# An antibody Fv against a DUF3717 protein

The binder covered a largely helical surface of the DUF3717 domain-containing protein from Paraburkholderia sediminicola, where two helical stretches and the loop between them presented a mixture of charged, polar and hydrophobic side chains.

Target sequence: MDQQPALPEEPHVTIVDVENAINVWRNRSPSPVSDDEPLILCTQARTLADLYGRMIVDRRTSVPIANVTAAQKVALEQAKP

Starting Fv: VH: EVQLVESGGGLVQPGGSLRLSCAASGFTVSNYYIHWVRQAPGKGLEWVASIKTNGGSTSYADSVKGRFTISADTSKNTAYLQMNSLRAEDTAVYYCAREEKLVLLYWGQGTLVTVSS VL: DIQMTQSPSSLSASVGDRVTITCRASQSISILLAWYQQKPGKAPKLLIYSASTLESGVPSRFSGSRSGTDFTLTISSLQPEDFATYYCQQLLGRRATFGQGTKVEIK

This is the structural model for those sequences.
Amino acid sequence: MDQQPALPEEPHVTIVDVENAINVWRNRSPSPVSDDEPLILCTQARTLADLYGRMIVDRRTSVPIANVTAAQKVALEQAKP
Amino acid sequence: EVQLVESGGGLVQPGGSLRLSCAASGFTVSNYYIHWVRQAPGKGLEWVASIKTNGGSTSYADSVKGRFTISADTSKNTAYLQMNSLRAEDTAVYYCAREEKLVLLYWGQGTLVTVSS
Amino acid sequence: DIQMTQSPSSLSASVGDRVTITCRASQSISILLAWYQQKPGKAPKLLIYSASTLESGVPSRFSGSRSGTDFTLTISSLQPEDFATYYCQQLLGRRATFGQGTKVEIK
Repeated sequence: MDQQPALPEEPHVTIVDVENAINVWRNRSPSPVSDDEPLILCTQARTLADLYGRMIVDRRTSVPIANVTAAQKVALEQAKP
Repeated sequence: EVQLVESGGGLVQPGGSLRLSCAASGFTVSNYYIHWVRQAPGKGLEWVASIKTNGGSTSYADSVKGRFTISADTSKNTAYLQMNSLRAEDTAVYYCAREEKLVLLYWGQGTLVTVSS
Repeated sequence: DIQMTQSPSSLSASVGDRVTITCRASQSISILLAWYQQKPGKAPKLLIYSASTLESGVPSRFSGSRSGTDFTLTISSLQPEDFATYYCQQLLGRRATFGQGTKVEIK
């Protein structure tokens, strides 16, 4: 995968950051208490999946934070330790 | 370069135990999700368990919870599936696979487990 | 779990036919769906990831598409080597799930 397209003066989000955040949110999803409760993917994992998928399709390893939605930014920040 | 080799399959009686190994080369096993996926004869693929030791977690299918334990040994670069209280329905080819790009990109050849009286 | 409903369970087709296999997710998984090919006695092989992106070395007669939670694998001109079972799979949920598989038989 290529490096960032330039030496940015603005923050970028990398595909690794997005993947790690998806993993954090996947692990936070509660297990069903009983067999009749559905397992629902949380909204944070879903919105980050949209970003991740777009990066894969576009073959980009990073995007400027300006190109990330507000919900995605929040989900990324909340996944940090 | 990336290789996964399963071993430890065999014939075992119901109620017995078996430990499967997934020897990895070309990468450090602890840094990736490693999955076990099984396939009963003539049937489809069934996910069993996953582990990522560094920065991840373990997960199990409901059908194996409490009976199977997934683990990894970084010094041997190997993942394991300890299978206890085996039942006839656990009869399957067991594959290990490494997750990449949120898919199972690299697979081993599989090892056969037969649970029979 | 996110359920993957795959259809048909089997089909028979002639060399040169266009073949379509569908998979539906029980909830949104964005575009993060994979298609695998499995031949008898072999491990599954990744064909398509991210709904429509071909894995390296996969022939261009294979394609994938998405409409909402409905995903389609298409083989534009079926070849004898395409006799296999095909599986869709998601890994965005906490636990991976596969469709039940589609066995493609060549007449």

All structures and binding outcomes here were computational estimates, and none was measured. Numbering runs sequentially along each chain rather than by an antibody scheme. Binder residues are marked heavy or light, and unmarked residues belong to the target. Each mutant was built on, and compared with, the incumbent, the best design up to that point.

## Around Ala49 and Asn27

The first mutant was light S30E + L92F. Light Ser30, in CDR-L1, lay against Ala49 and hydrogen-bonded to Asp50, while light Leu92, in CDR-L3, packed on Leu41 and Ala49. Predicted affinity fell, and no reliable pose emerged. Glutamate may have been repelled by Asp50, or phenylalanine may have crowded the leucine's site.

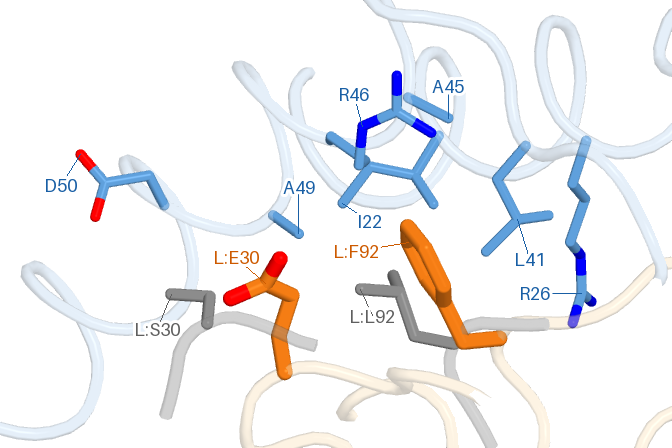
Light S30E + L92F near target Leu41, Ala49 and Asp50, with old side chains gray, new ones orange and target residues blue. Dashes in these pictures mark polar contacts in a single prediction; the text counts only contacts that most of the models share.

Heavy Y33F + light S28A removed two hydroxyls. Heavy Tyr33, in CDR-H1, had hydrogen-bonded to Asn27, and the light Ser28 backbone to Arg46. The pair was predicted to be tolerated, with no gain. Phenylalanine packed on Asn23 and Arg26, perhaps offsetting the lost bond, while alanine only grazed Leu41 and Arg46. A like-charge approach between heavy Asp62 and target Asp35 also disappeared.

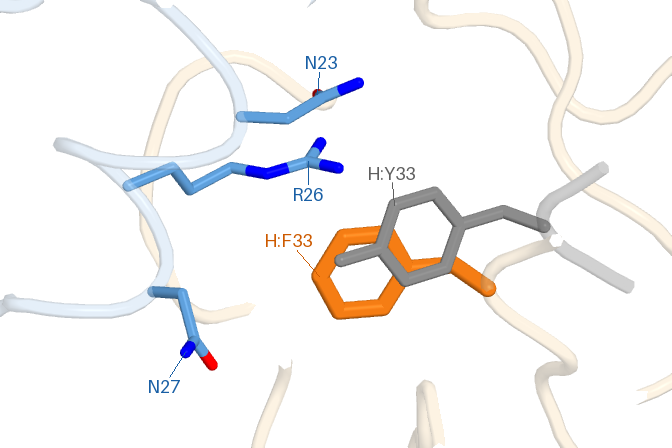
Heavy Y33F beside target Asn23, Arg26 and Asn27.

Heavy G56P + light S30T altered a CDR-H2 glycine that brushed Asn27, along with the serine bonded to Asp50. This mutant ranked about level with the incumbent. Proline packed on Asn27, and CDR-H3 gained contacts with Glu19. Threonine stayed against Ala49 without bonding to Asp50, so that bond appeared dispensable, at least alongside these gains.

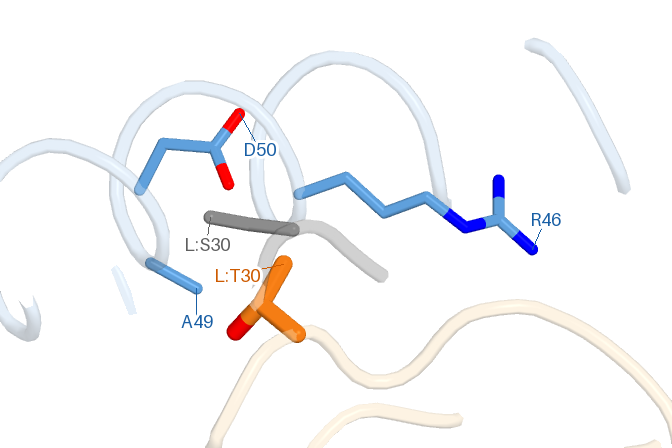
Light S30T beside target Arg46, Ala49 and Asp50.

## The loops facing Ile22 and Arg26

In heavy L102W + light G93R, the CDR-H3 leucine had rested on Ile22 and Tyr52, and the CDR-L3 glycine had just reached Arg26 and Leu41. The combination was predicted to be damaging, and its placement was uncertain. Tryptophan may have been too broad, or the new arginine unwelcome beside the positive Arg26.

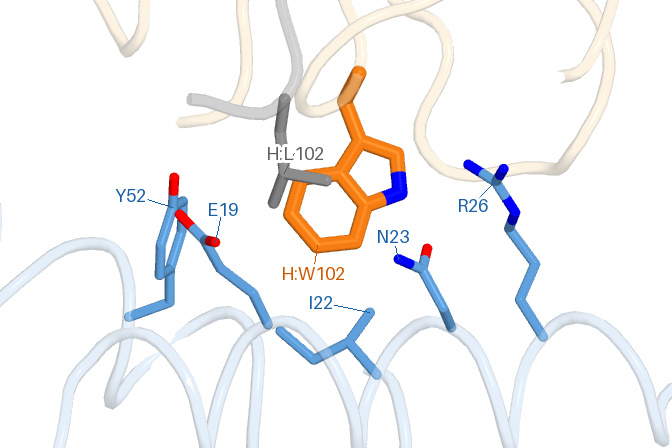
Heavy L102W among target Glu19, Ile22, Asn23, Arg26 and Tyr52.

Heavy E99D + light G93D shortened the CDR-H3 glutamate that formed a salt bridge with Arg26 and put an acid at the same glycine. Predicted affinity decreased, with no dependable pose. Aspartate kept the charge at heavy 99 but may have lacked the reach; alternatively, light 93 may have had little room for a charged group.

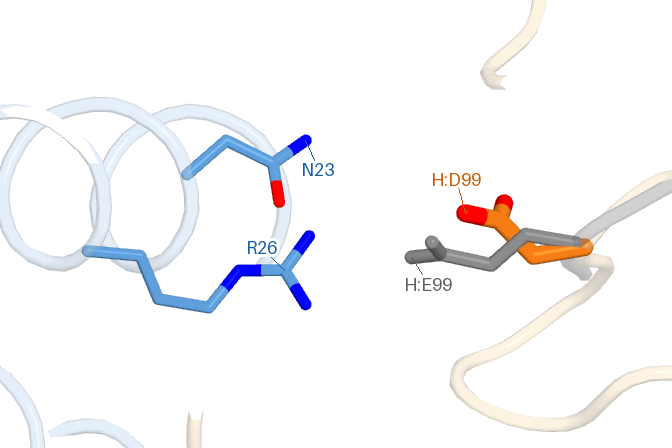
Heavy E99D near target Asn23 and Arg26, with the mutant laid onto the incumbent's pose.

Light I31P + L91M replaced an isoleucine lying over Gly53 and a leucine whose backbone hydrogen-bonded to Arg26. The substitutions were predicted to be harmless, though no improvement. Proline only skimmed Ala49, Asp50 and Gly53, and light Ser30 lost its bond to Asp50. Methionine preserved the bond to Arg26, as a backbone contact can survive a change of side chain.

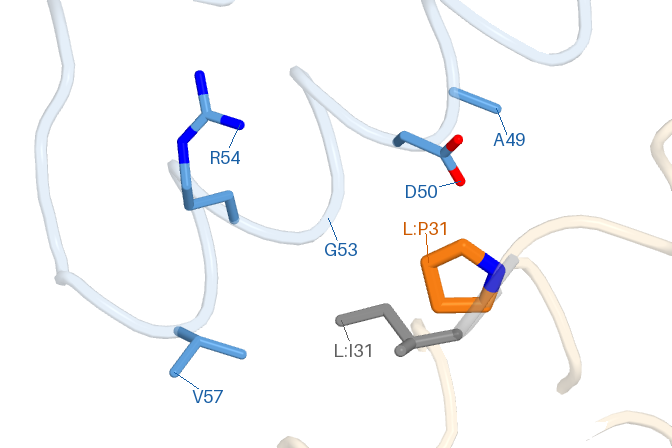
Light I31P near target Ala49, Asp50 and Gly53.

Light G93A + R95H changed that CDR-L3 glycine near Arg26 and Leu41, plus an arginine in marginal contact with Pro32 and Leu39. Predicted affinity rose, and this mutant became the incumbent. Alanine merely brushed Arg26 and histidine made no lasting contact, so the contacts did not explain the gain. A less flexible loop or reduced positive charge was possible.

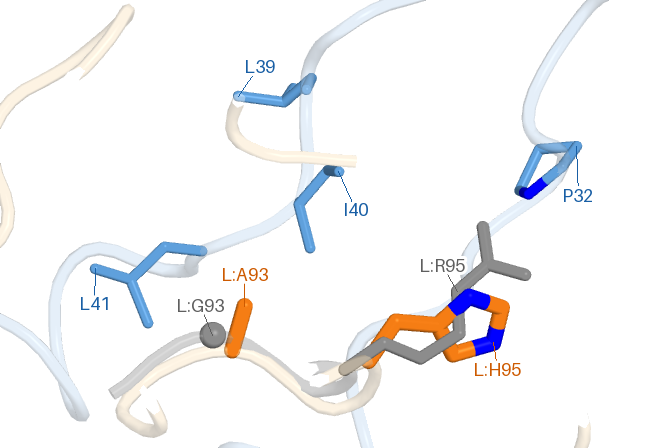
Light G93A + R95H near target Pro32, Leu39, Ile40 and Leu41.

## Asp50 and the Asn27 edge

Heavy G56K + light S30L lengthened the glycine beside Asn27 and the serine that contacted Ala49 and Asp50. The mutant ranked far lower and could not be placed with confidence. Leucine would have set a larger, nonpolar group against an acid, although lysine could also have disturbed CDR-H2.

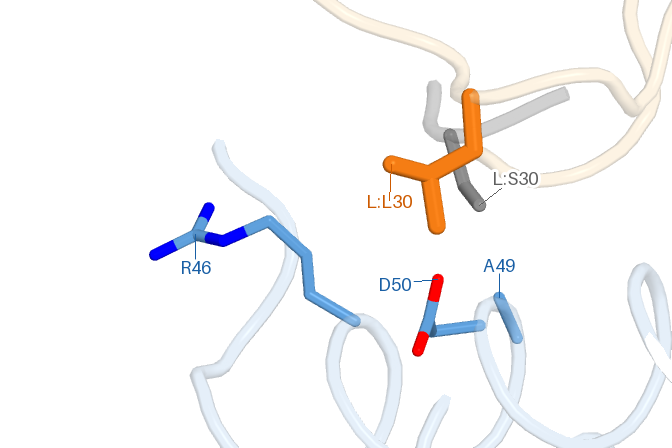
Light S30L beside target Arg46, Ala49 and Asp50.

Light S30Y + R94W put aromatic rings at that serine and at a CDR-L3 arginine that now lay along Arg26 and Asn27. Predicted affinity fell, leaving no trustworthy pose. Tyrosine retained a hydroxyl but carried it much farther from the backbone, and either ring might have been hard to accommodate.

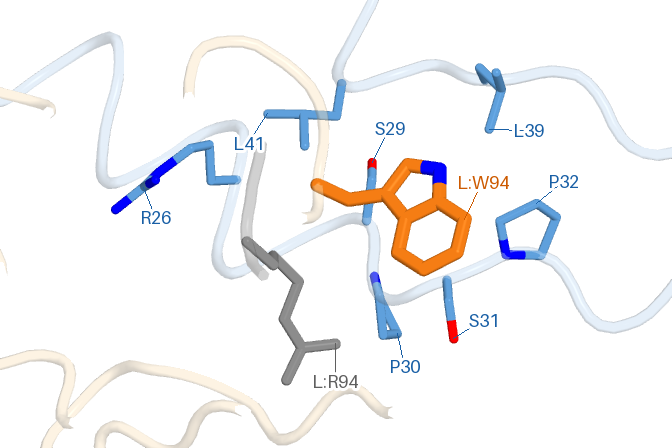
Light R94W near target Arg26, Ser29, Ser31 and Leu39.

## The Ile22 patch, Arg46 and neighboring loop positions

Heavy L102Y + light S28I revisited the leucine on Ile22 and Tyr52 and the serine whose backbone bonded to Arg46. The pair was predicted to be advantageous and was carried forward. Tyrosine kept the leucine's partners, added packing on Glu19, Asn23 and Arg26, and hydrogen-bonded to Asn23 and the Glu19 backbone. Isoleucine traded the backbone bond for packing on Arg46. Tyrosine seemed well suited to a hydrophobic patch with a polar rim, but its contribution was not isolated.

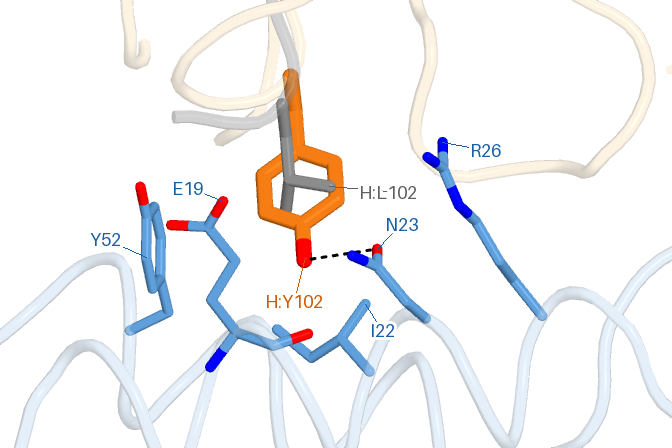
Heavy L102Y among target Glu19, Ile22, Asn23, Arg26 and Tyr52.

Heavy K52N + light A96G changed CDR-H2 and CDR-L3 residues that had no consistent target contact. Predicted affinity was essentially unchanged, and the incumbent stayed. Neither replacement made steady contact either. Light Ile2 gained packing on Leu41, and light Gln27 bonded to the Leu39 and Leu41 backbones, without evident benefit.

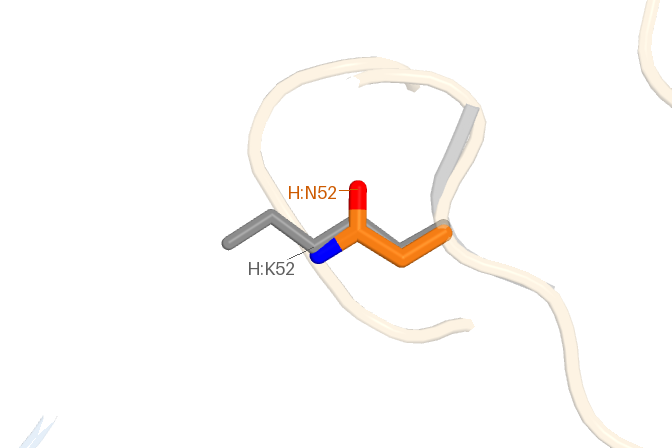
Heavy K52N, with no target residue close enough to be drawn.

Heavy Y102A + light L91P removed the ring spanning the Ile22 patch and replaced the leucine whose backbone held Arg26. Predicted affinity dropped sharply, and no convincing pose remained. Alanine could supply neither the ring's packing nor its hydroxyl, while proline may have bent CDR-L3 away from Arg26.

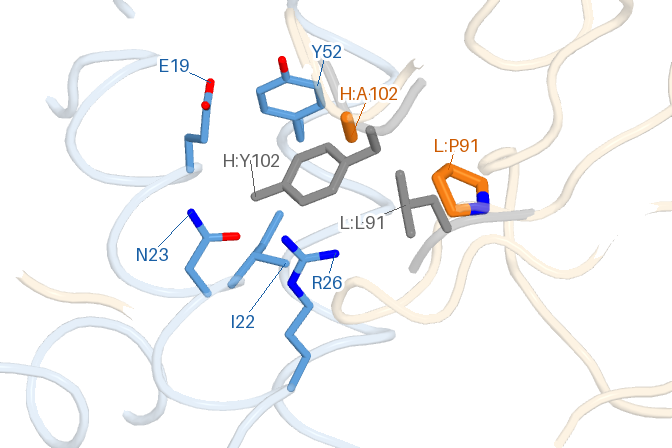
Heavy Y102A + light L91P near target Ile22, Arg26 and Tyr52, with the mutant laid onto the incumbent's pose.

Light I28F + L91P paired the same substitution at the Arg26-bonded leucine with a change to the isoleucine on Arg46. It ranked far lower. The pose shifted: phenylalanine lay on Asp50, proline had no steady contact, and light His95 met Arg26. Heavy Tyr33 lost its bond to Asn27, and light Ser30 its packing on Ala49. A large loss with heavy Tyr102 intact strengthened the suspicion of proline, without clearing phenylalanine.

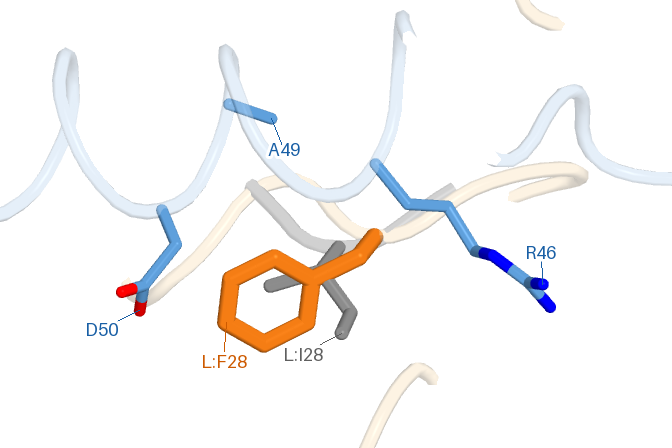
Light I28F near target Arg46, Ala49 and Asp50, with the incumbent laid onto the new pose.

Heavy Y102W + light S30Y enlarged both the tyrosine bonded to Glu19 and Asn23 and the serine, which by then bonded to Asp50 and to the backbones of Ala49 and Asp50. This was predicted to be very harmful, and the pose was unresolved. Tryptophan lacked the hydroxyl, and tyrosine probably could not nestle against the helix as serine had. Each had appeared in an earlier lower-ranked pair, but neither was tested alone.

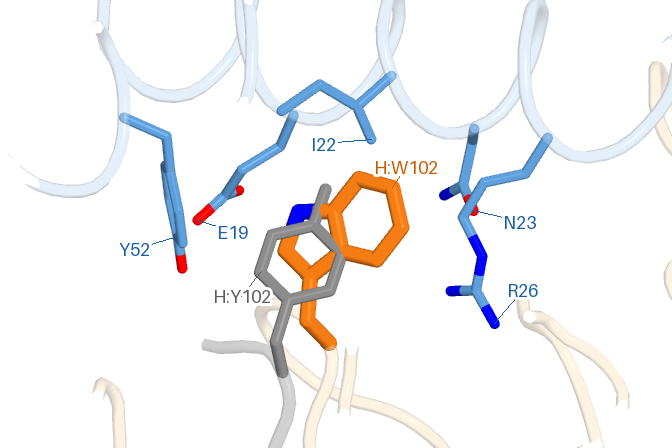
Heavy Y102W among target Glu19, Ile22, Asn23, Arg26 and Tyr52.

## From Ile40 to Ile56

Light S30R + T53S placed a positive charge at the serine bonded to Ala49 and Asp50, and trimmed a CDR-L2 threonine that grazed Ile56. Predicted affinity decreased steeply. Yet arginine formed a salt bridge with Asp50, packed on Ala49 and Asp50, and bonded to the Arg46 backbone, while the new serine still grazed Ile56. These contacts did not account for the loss, though it fitted a preference for small residues at light 30.

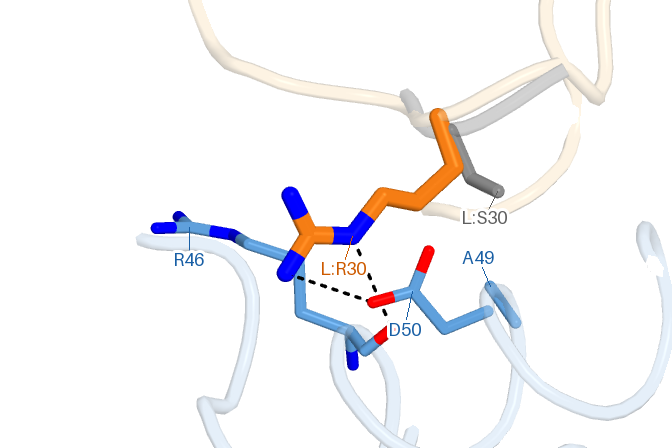
Light S30R beside target Arg46, Ala49 and Asp50.

Light Q27N + L91Q shortened a CDR-L1 glutamine resting on Ile40 and made the Arg26-bonded leucine polar. The mutant ranked much lower, with no credible pose. Asparagine may have fallen short of the target loop. Since methionine had been tolerated at light 91, a hydrophobic side chain there might also have helped position the backbone.

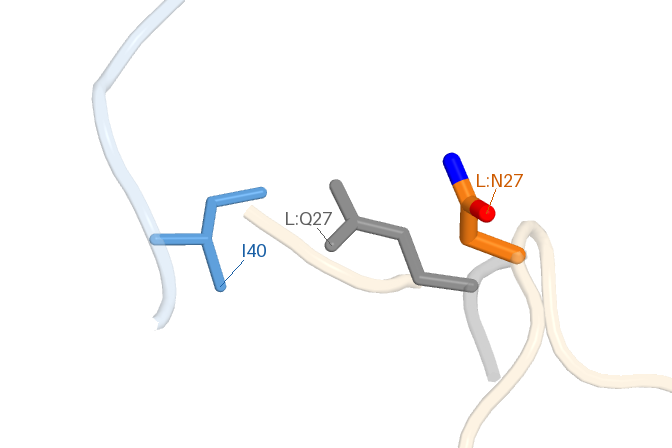
Light Q27N near target Ile40, with the mutant laid onto the incumbent's pose.

Heavy K101R + V103T flanked heavy Tyr102, replacing a lysine that brushed Tyr52 and a valine with no steady target contact. Predicted affinity increased, making this the incumbent. Arginine lightly touched Tyr52 and Ile56, threonine still made no stable contact, and light Gln27 gained a bond to the Leu41 backbone. That bond had appeared before without benefit, so the cause remained unclear; a subtle adjustment of CDR-H3 was possible.

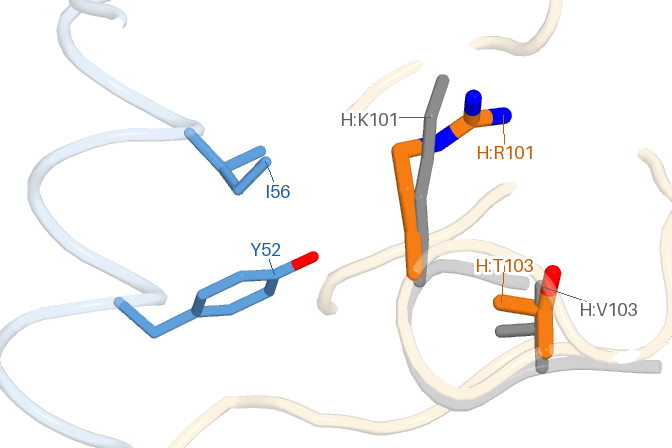
Heavy K101R + V103T near target Tyr52 and Ile56.

## What the predictions favored

The best design carried heavy K101R + L102Y + V103T and light S28I + G93A + R95H. It ranked far higher than the start, and its predicted interface was moderately confident.

Final Fv: VH: EVQLVESGGGLVQPGGSLRLSCAASGFTVSNYYIHWVRQAPGKGLEWVASIKTNGGSTSYADSVKGRFTISADTSKNTAYLQMNSLRAEDTAVYYCAREERYTLLYWGQGTLVTVSS VL: DIQMTQSPSSLSASVGDRVTITCRASQIISILLAWYQQKPGKAPKLLIYSASTLESGVPSRFSGSRSGTDFTLTISSLQPEDFATYYCQQLLARHATFGQGTKVEIK

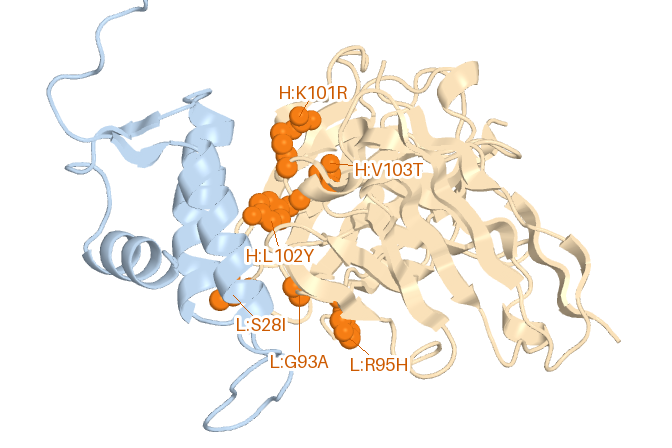
The final complex, with the target pale blue, the binder pale orange and side chains that differ from the start as orange spheres.

Because substitutions came in pairs, each preference remained an inference. The predictions favored tyrosine at heavy 102, covering Ile22 and Tyr52 while bonding to Glu19 and Asn23. Arg26 was held by glutamate at heavy 99 and the backbone of light 91, where leucine or methionine served. Heavy Tyr33 and Ser57 bonded to Asn27, although phenylalanine was tolerated at heavy 33.

In the light chain, the favored arrangement had Gln27 reaching the backbone of the Leu39 to Leu41 loop, Ile28 on Arg46, Leu32 and Leu92 around Ala49, and Tyr49 on Ile56. Small residues suited two sites: serine or threonine at light 30, and alanine or glycine at light 93.

The predictions argued against larger side chains at light 30, even one able to form a salt bridge, as well as charges at light 93, proline or glutamine at light 91, a shorter acid at heavy 99, and tryptophan or alanine at heavy 102.